Side-chain edits in a minibinder against a putative cholesterol transport protein from Ixodes scapularis

Target sequence: MRSLIVLSLLAALASSTYASKCVTYGVCALDADTDKELPCSAETDPVPMAKSDLTNACPALATSDGKEVPVCCDAKQLKTFVSSLKQINNLGVSKKSACYLNFQNLICQSVCSPQQSDFIAVNASKSAEKGKAHVVESVYAISKTFAEGVYNSCKDTRTIVLGIKLMKFMCGKYGSSKCSPERFPRVHRLYVQRGWPFALQDPLPDQRGSRDGQWQTAHAA

Starting binder sequence: SKRKEELEEIYEMVARIMPEEIFEKMEYYLEENGGKLTEEDIKDLKEDEKELARGLARVYNLIQKQ

Predicted starting complex, target first:
């Protein structure tokens, strides 16, 4: 009797897996100041993408048994992300380094995760007169420990350009000296909020014990 | 070549993080002097700008060797 109740609860948990939505999908604008692509605001189901397209860019999402993975990024977004990873690698940052892996995971999950709505909320968007709404500001619900781990793994990384610090290239207007665990994600349009309730608002599920926390473990430097 | 293309991307990355007027001046010096950028050429820059100028010159010369 109790064993059947447990199986029913597991089935209910499995069905809730499909409740997650994409809050962004595709590219709707360019930031005039930075030339960075700005994603479209969305409320859509994750879209199947070939697992082979994800293996190098988003290995964390390429772990399912199937040949396709539901994701919240399109081919253009993935191409831009791959280009950014190539640029970091060309500066002399090893693909096996904690810095590379942490940056890869930070951006991969924010852009492509099929559970995007569980940890990202669009805080501000803007419509062009003739265009779709694009995201200007989003909240990225990540732990303080993960944000610190990502930053700390990269803060002392030096490039092949006479040992200039990587964060001079990666932390926008903050450079290396003014970069921080909160500012680094913000350069990538990801605003870290401590104790962020919810804008992940009611009736969103409790994120504290979710599987989303498992991916928020930074590689040690 | 592929190596040259990679170095040209790095050059562009360094250029993007420099103030535009400083980059244009440093690029002019590099082109006029065959990749030579002296400490006198950069003496009036802030220290972090000098670091970028030296980096730009390093990548410029790596490109020329391709």
């Amino acid at each position: 009797m109790r064993s059947l109740i447990v199986l029913s609860l597991l089935a209910a948990l499995a069905s809730s897996t499909y409740a997650s939505k994409c809050v962004t999908y595709g590219v709707c604008a360019l930031d005039a100041d930075t030339d960075k692509e700005l994603p479209c605001s969305a409320e859509t189901d994750p879209v199947p993408m070939a697992k082979s397209d994800l293996t190098n860019a988003c290995p964390a999402l390429a772990t399912s048994d199937g040949k396709e993975v539901p994701v919240c990024c399109d081919a253009k977004q993935l191409k831009t992300f791959v280009s950014s990873l190539k640029q970091i690698n060309n500066l002399g940052v090893s693909k096996k380094s904690a810095c590379y892996l942490n940056f890869q995971n930070l951006i991969c999950q924010s852009v492509c995760s099929p559970q995007q709505s569980d940890f990202i909320a669009v805080n501000a968007s803007k419509s062009a007169e003739k265009g779709k709404a694009h995201v200007v500001e989003s909240v990225y619900a990540i732990s303080k420990t993960f944000a610190e781990g990502v930053y700390n793994s990269c803060k002392d990384t030096r490039t092949i350009v006479l040992g200039i610090k990587l964060m001079k290239f990666m932390c926008g207007k903050y450079g290396s000296s003014k970069c921080s665990p909160e500012r680094f994600p913000r350069v990538h349009r990801l605003y870290v909020q401590r104790g962020w309730p919810f804008a992940l608002q009611d009736p969103l599920p409790d994120q504290r014990g979710s599987r989303d926390g498992q991916w928020q473990t930074a590689h040690a430097a | 070549s592929k190596r040259k293309e990679e170095l040209e991307e790095i050059y562009e990355m360094v250029a993007r993080i420099m103030p535009e007027e400083i980059f244009e001046k440093m690029e002019y010096y590099l082109e006029e002097n065959g990749g030579k950028l002296t400490e006198e050429d950069i003496k009036d820059l802030k220290e972090d700008e000098k670091e970028l100028a030296r980096g730009l010159a390093r990548v410029y010369n790596l490109i020329q060797k391709q």

The site on the target, a putative cholesterol transport protein of the tick Ixodes scapularis, combined helical residues (K86, Q87, N90, L91, K168 and F169) with loop residues (I160, V161, L162 and I164). It was largely hydrophobic, with two lysines and two amide side chains offering polar partners.

The 66-residue starting binder met it with two helices. On helix 1, I10, M13, V14 and I17 covered a surface that included target L91, V161 and F169, while E6 lay against target N90 and E9 engaged both K86 and N90. On helix 3, E51, R58 and V59 rested on the target loop, and E51 formed a salt bridge with target K168. All structures were modeled, and the changes in binding are estimates that no experiment has checked.

Step 1. M13E, on helix 1, gave a large predicted loss against the starting design, which remained the baseline. Methionine had lain against target Q87, L91 and F169, whereas the glutamate variant could not be placed reliably on the target. Burying a negative charge beside leucine and phenylalanine would strip it of water with little in return, a likely cause of the loss.

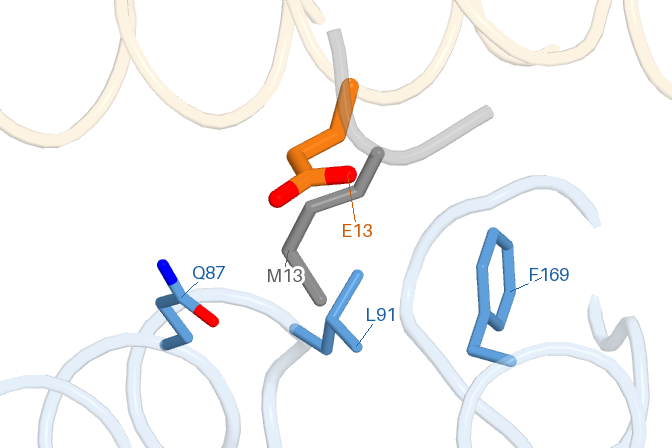
M13E near target Q87, L91 and F169, with the old side chain in gray, the new one in orange and target residues in blue. Throughout, dashed lines are the polar contacts of just the one model drawn; the text follows the consensus of the predictions, so the two can differ.

Step 2. E21L/L52F also produced a large predicted loss and was discarded. E21, on helix 2, had made no lasting contact with the target, and L52, on helix 3, had only grazed target I164 and K168. The variant had no dependable bound structure. These sparse contacts did not explain the result, and neither edit could be blamed alone.

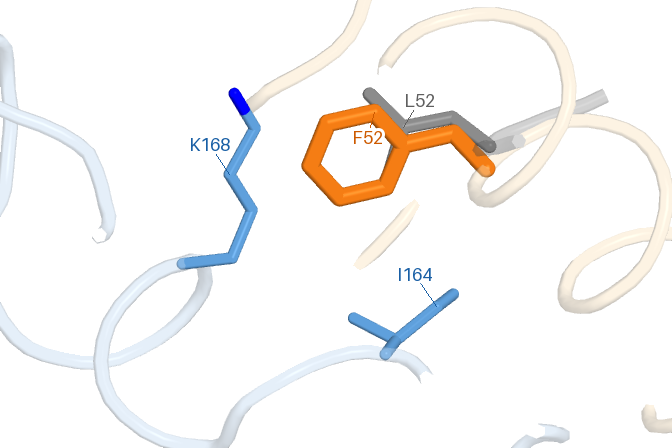
L52F beside target I164 and K168.

Step 3. With M13W/G55L, the predicted loss was large, and the baseline stood. M13 had fitted against target Q87, L91 and F169, while G55, on helix 3, had lightly brushed V161, L162 and I164. No convincing complex emerged with the larger side chains. Added bulk at either position may have held the helices away from the site.

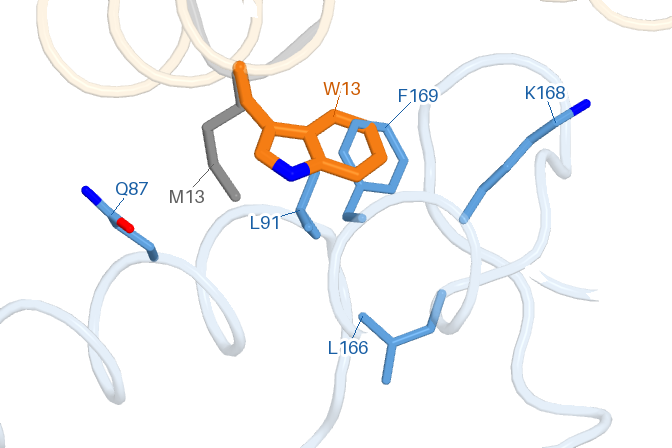
M13W, with the variant laid onto the earlier design's pose, among target Q87, L91, L166, K168 and F169.

Step 4. I17M led to a large predicted loss and was not kept. The isoleucine, on helix 1, had contacted target K168 and F169; with methionine, the binder's placement became uncertain. Both residues are hydrophobic, so the compact, branched shape of isoleucine probably suited this surface better than a longer, more flexible chain.

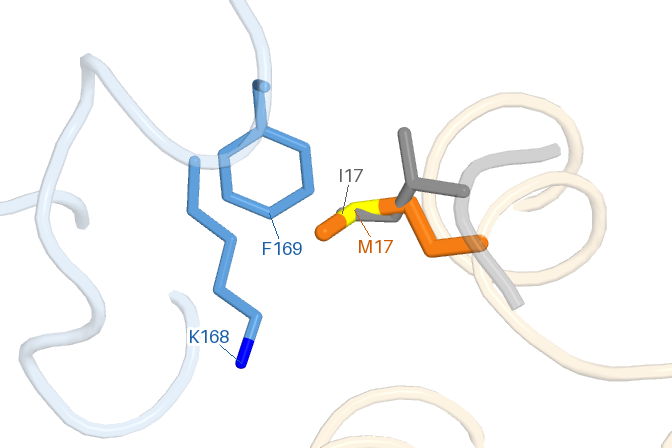
I17M next to target K168 and F169.

Step 5. L52F/R58H brought a predicted gain and became the baseline. F52 settled against target I164 and K168, which leucine had hardly reached, and H58 kept the contact with target L162. Target K168 also gained a salt bridge with binder D48 and packing from E51, while losing contact with I17. An aromatic ring can cover the hydrocarbon stem of a lysine, which may have helped. However, L52F had also been part of the loss in step 2, so the accompanying edit evidently mattered.

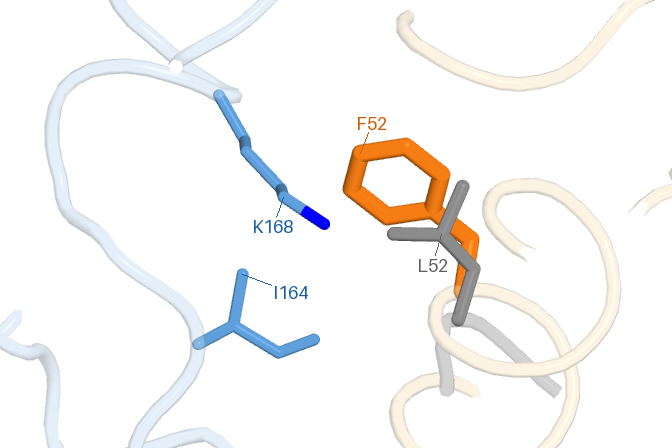
L52F with target I164 and K168.

Step 6. A large predicted loss followed I10S, and the edit was dropped. I10, on helix 1, had touched target N90, L91 and I160 in the baseline, but the serine variant found no well-defined position. A small hydroxyl side chain probably left the nonpolar surface of L91 and I160 poorly covered.

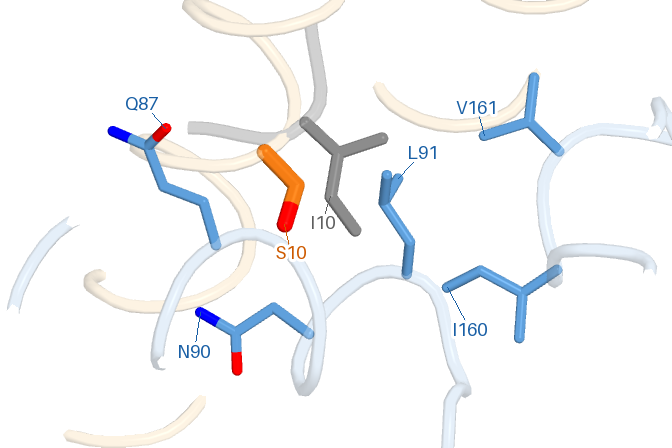
I10S among target Q87, N90, L91, I160 and V161.

Step 7. E6V/I10M resulted in a predicted loss, leaving the baseline unchanged. V6 still met target N90, as glutamate had. M10 retained target I160 but gave up N90 and L91, and binder F52 lost its contact with target I164. A poorer fit at position 10 was a plausible cause, although removing the charge at position 6 could also have contributed.

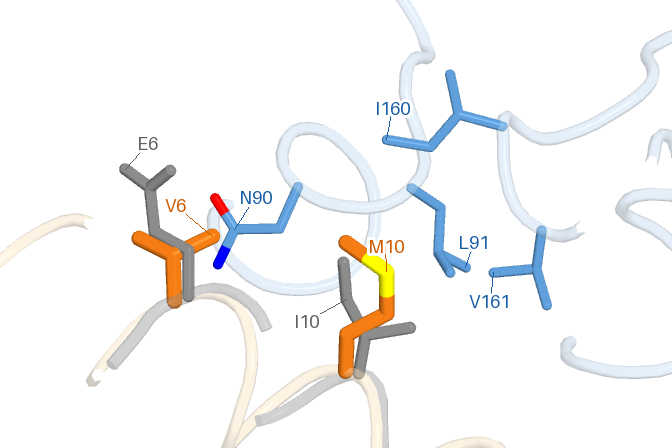
E6V/I10M near target N90, L91, I160 and V161.

Step 8. V14L/F52Y yielded a predicted gain, and both edits were carried forward. L14, on helix 1, contacted target V161 and F169, as valine had, while Y52 stayed on target K168 but no longer packed against I164. Leucine may have filled the space more fully, or the tyrosine hydroxyl may have suited the charged surroundings of K168. The contacts alone did not account for the improvement.

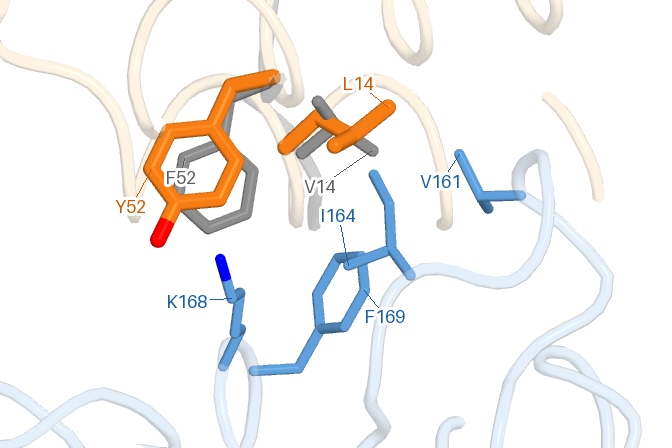
V14L/F52Y with target V161, I164, K168 and F169.

Step 9. E24A left predicted binding essentially unchanged and was not adopted. Neither side chain at this helix 2 position made a consistent contact with the target, in keeping with the neutral result. Elsewhere, binder E51 ceased to pack against target K168, at no evident cost.

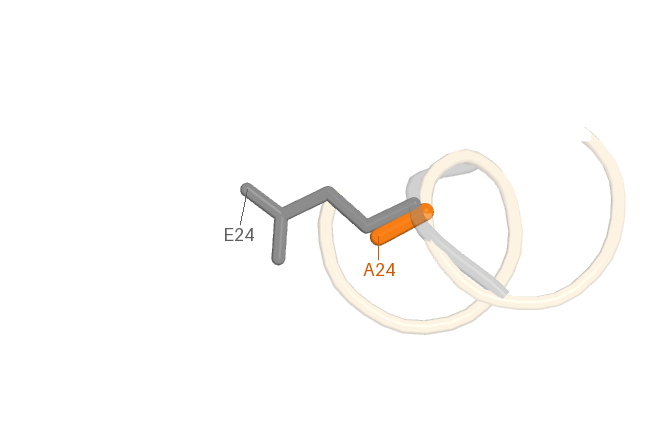
E24A, with no target residue close enough to be drawn.

Step 10. I10V gave a predicted gain and entered the baseline. Valine preserved the contacts that isoleucine had made with target N90 and L91, while binder E51 lost its packing against target K168. No new contact explained the gain. Unlike the serine and methionine tried earlier, valine is both nonpolar and branched near the backbone, and it may have offered the shape of isoleucine in a size that fitted more easily.

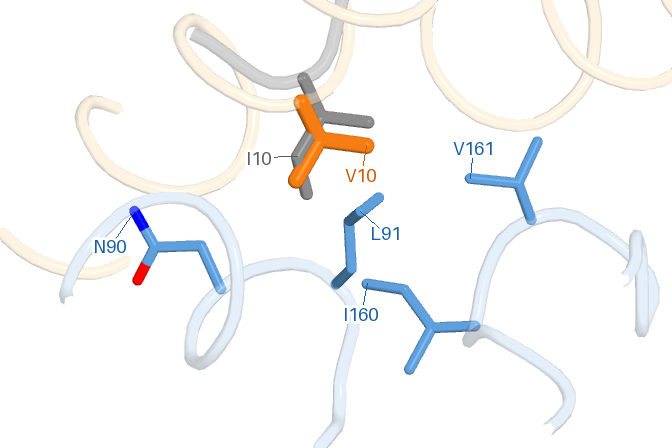
I10V beside target N90, L91, I160 and V161.

Step 11. For E6Q/L14V, no appreciable change was predicted, so the baseline kept E6 and L14. Glutamine lay against target N90 just as glutamate had. L14 by now contacted only target F169, whereas V14 reached both V161 and F169. Unless the edits offset each other, neither the charge at position 6 nor the larger side chain at position 14 was essential here.

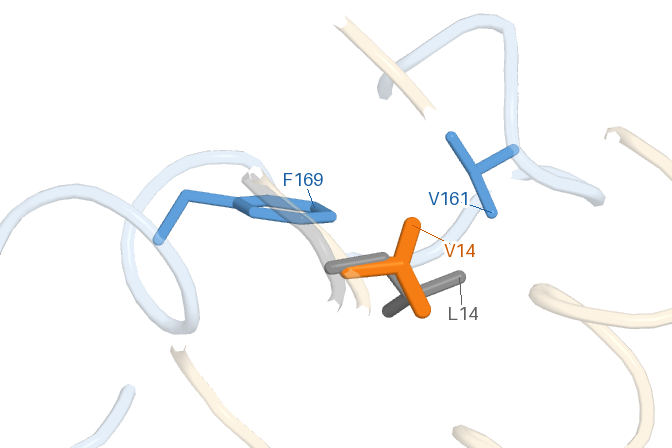
L14V near target V161 and F169.

Step 12. G55E caused a large predicted loss and was rejected. Glycine had sat in glancing contact with target V161, L162 and I164, and the glutamate variant lacked a reliable binding arrangement. Together with the leucine tried in step 3, this suggested little room for a side chain where helix 3 passed the loop. A charge would also be poorly accommodated among those hydrophobic residues.

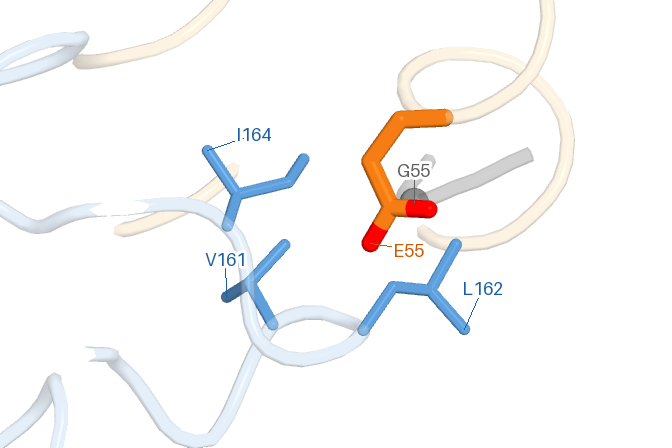
G55E beside target V161, L162 and I164.

Step 13. E6L incurred a large predicted loss, and glutamate was retained. Both side chains rested on target N90, so the contacts offered no direct explanation. Glutamine had been tolerated here and valine had featured in a loss, each alongside another edit. The pattern suggested a preference for a polar residue beside the amide of N90.

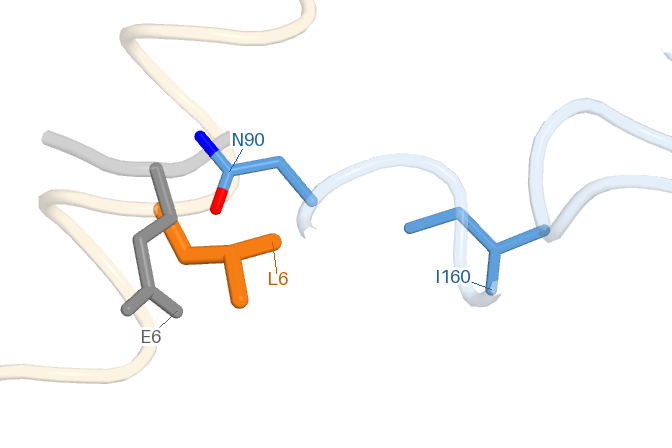
E6L with target N90 and I160.

Step 14. The predicted loss from E9L/M13L was large, and neither edit was kept. E9 had formed a salt bridge with target K86 and a hydrogen bond to N90; leucine could make neither and only skimmed N90. L13 maintained methionine's contacts with target Q87, L91 and F169. The missing polar interactions were the likelier cause, although the two edits were not tested separately.

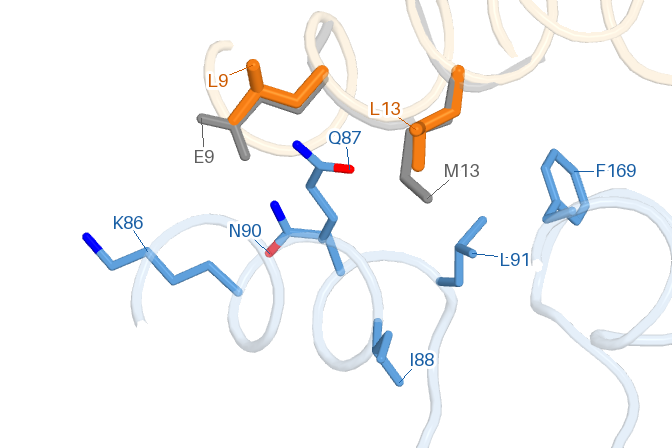
E9L/M13L among target K86, Q87, I88, N90, L91 and F169.

Step 15. H58R, a return to the starting residue, produced a large predicted loss, so histidine stayed. H58 had lain against target L162, while the arginine variant could not be positioned with confidence. Arginine had contacted L162 in the starting design, so its cost apparently depended on the other edits. Both this variant and that of step 2 combined R58 with an aromatic residue at position 52, hinting that the pairing was unfavorable.

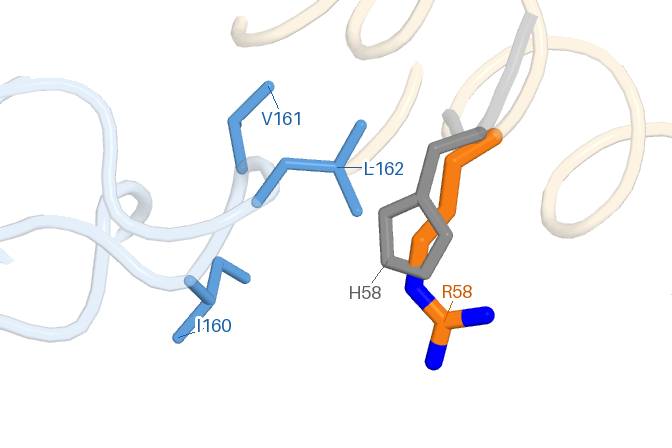
H58R near target I160, V161 and L162.

The best design was the baseline reached in step 10. It carried I10V/V14L/L52Y/R58H and showed a large predicted gain over the starting binder, with a confidently modeled interface.

Final binder sequence: SKRKEELEEVYEMLARIMPEEIFEKMEYYLEENGGKLTEEDIKDLKEDEKEYARGLAHVYNLIQKQ

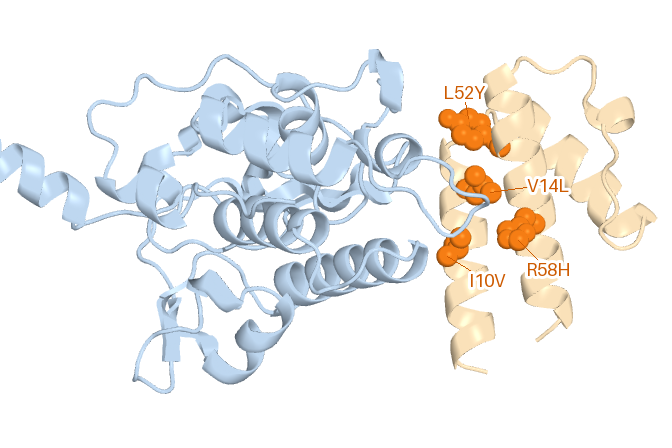
The whole final complex, with the target in pale blue, the binder in pale orange and the side chains that differ from the start as orange spheres.

For this target, the predictions favored closely fitted hydrophobic side chains on binder helix 1: V10 against target N90 and L91, M13 against Q87, L91 and F169, and L14 and I17 against F169. Position 10 did best with a small branched residue, position 17 preferred isoleucine to methionine, and position 14 appeared to accept leucine or valine. Polar residues were favored alongside them, with glutamate or glutamine at position 6 and E9 engaging target K86 and N90. Binder R16, which was never varied, hydrogen-bonded to target Q87 in the final model.

On helix 3, the predictions favored an aromatic residue at position 52 against target K168, together with histidine at position 58 against L162 and glycine at position 55. The unedited E51 and V59 supplied a salt bridge to target K168 and a contact with V161, respectively. The changes to avoid, as modeled, were a negative charge at position 13 or 55, added bulk at those two together, serine at position 10, leucine at position 6 and probably 9, and arginine at position 58 once the other edits were in place.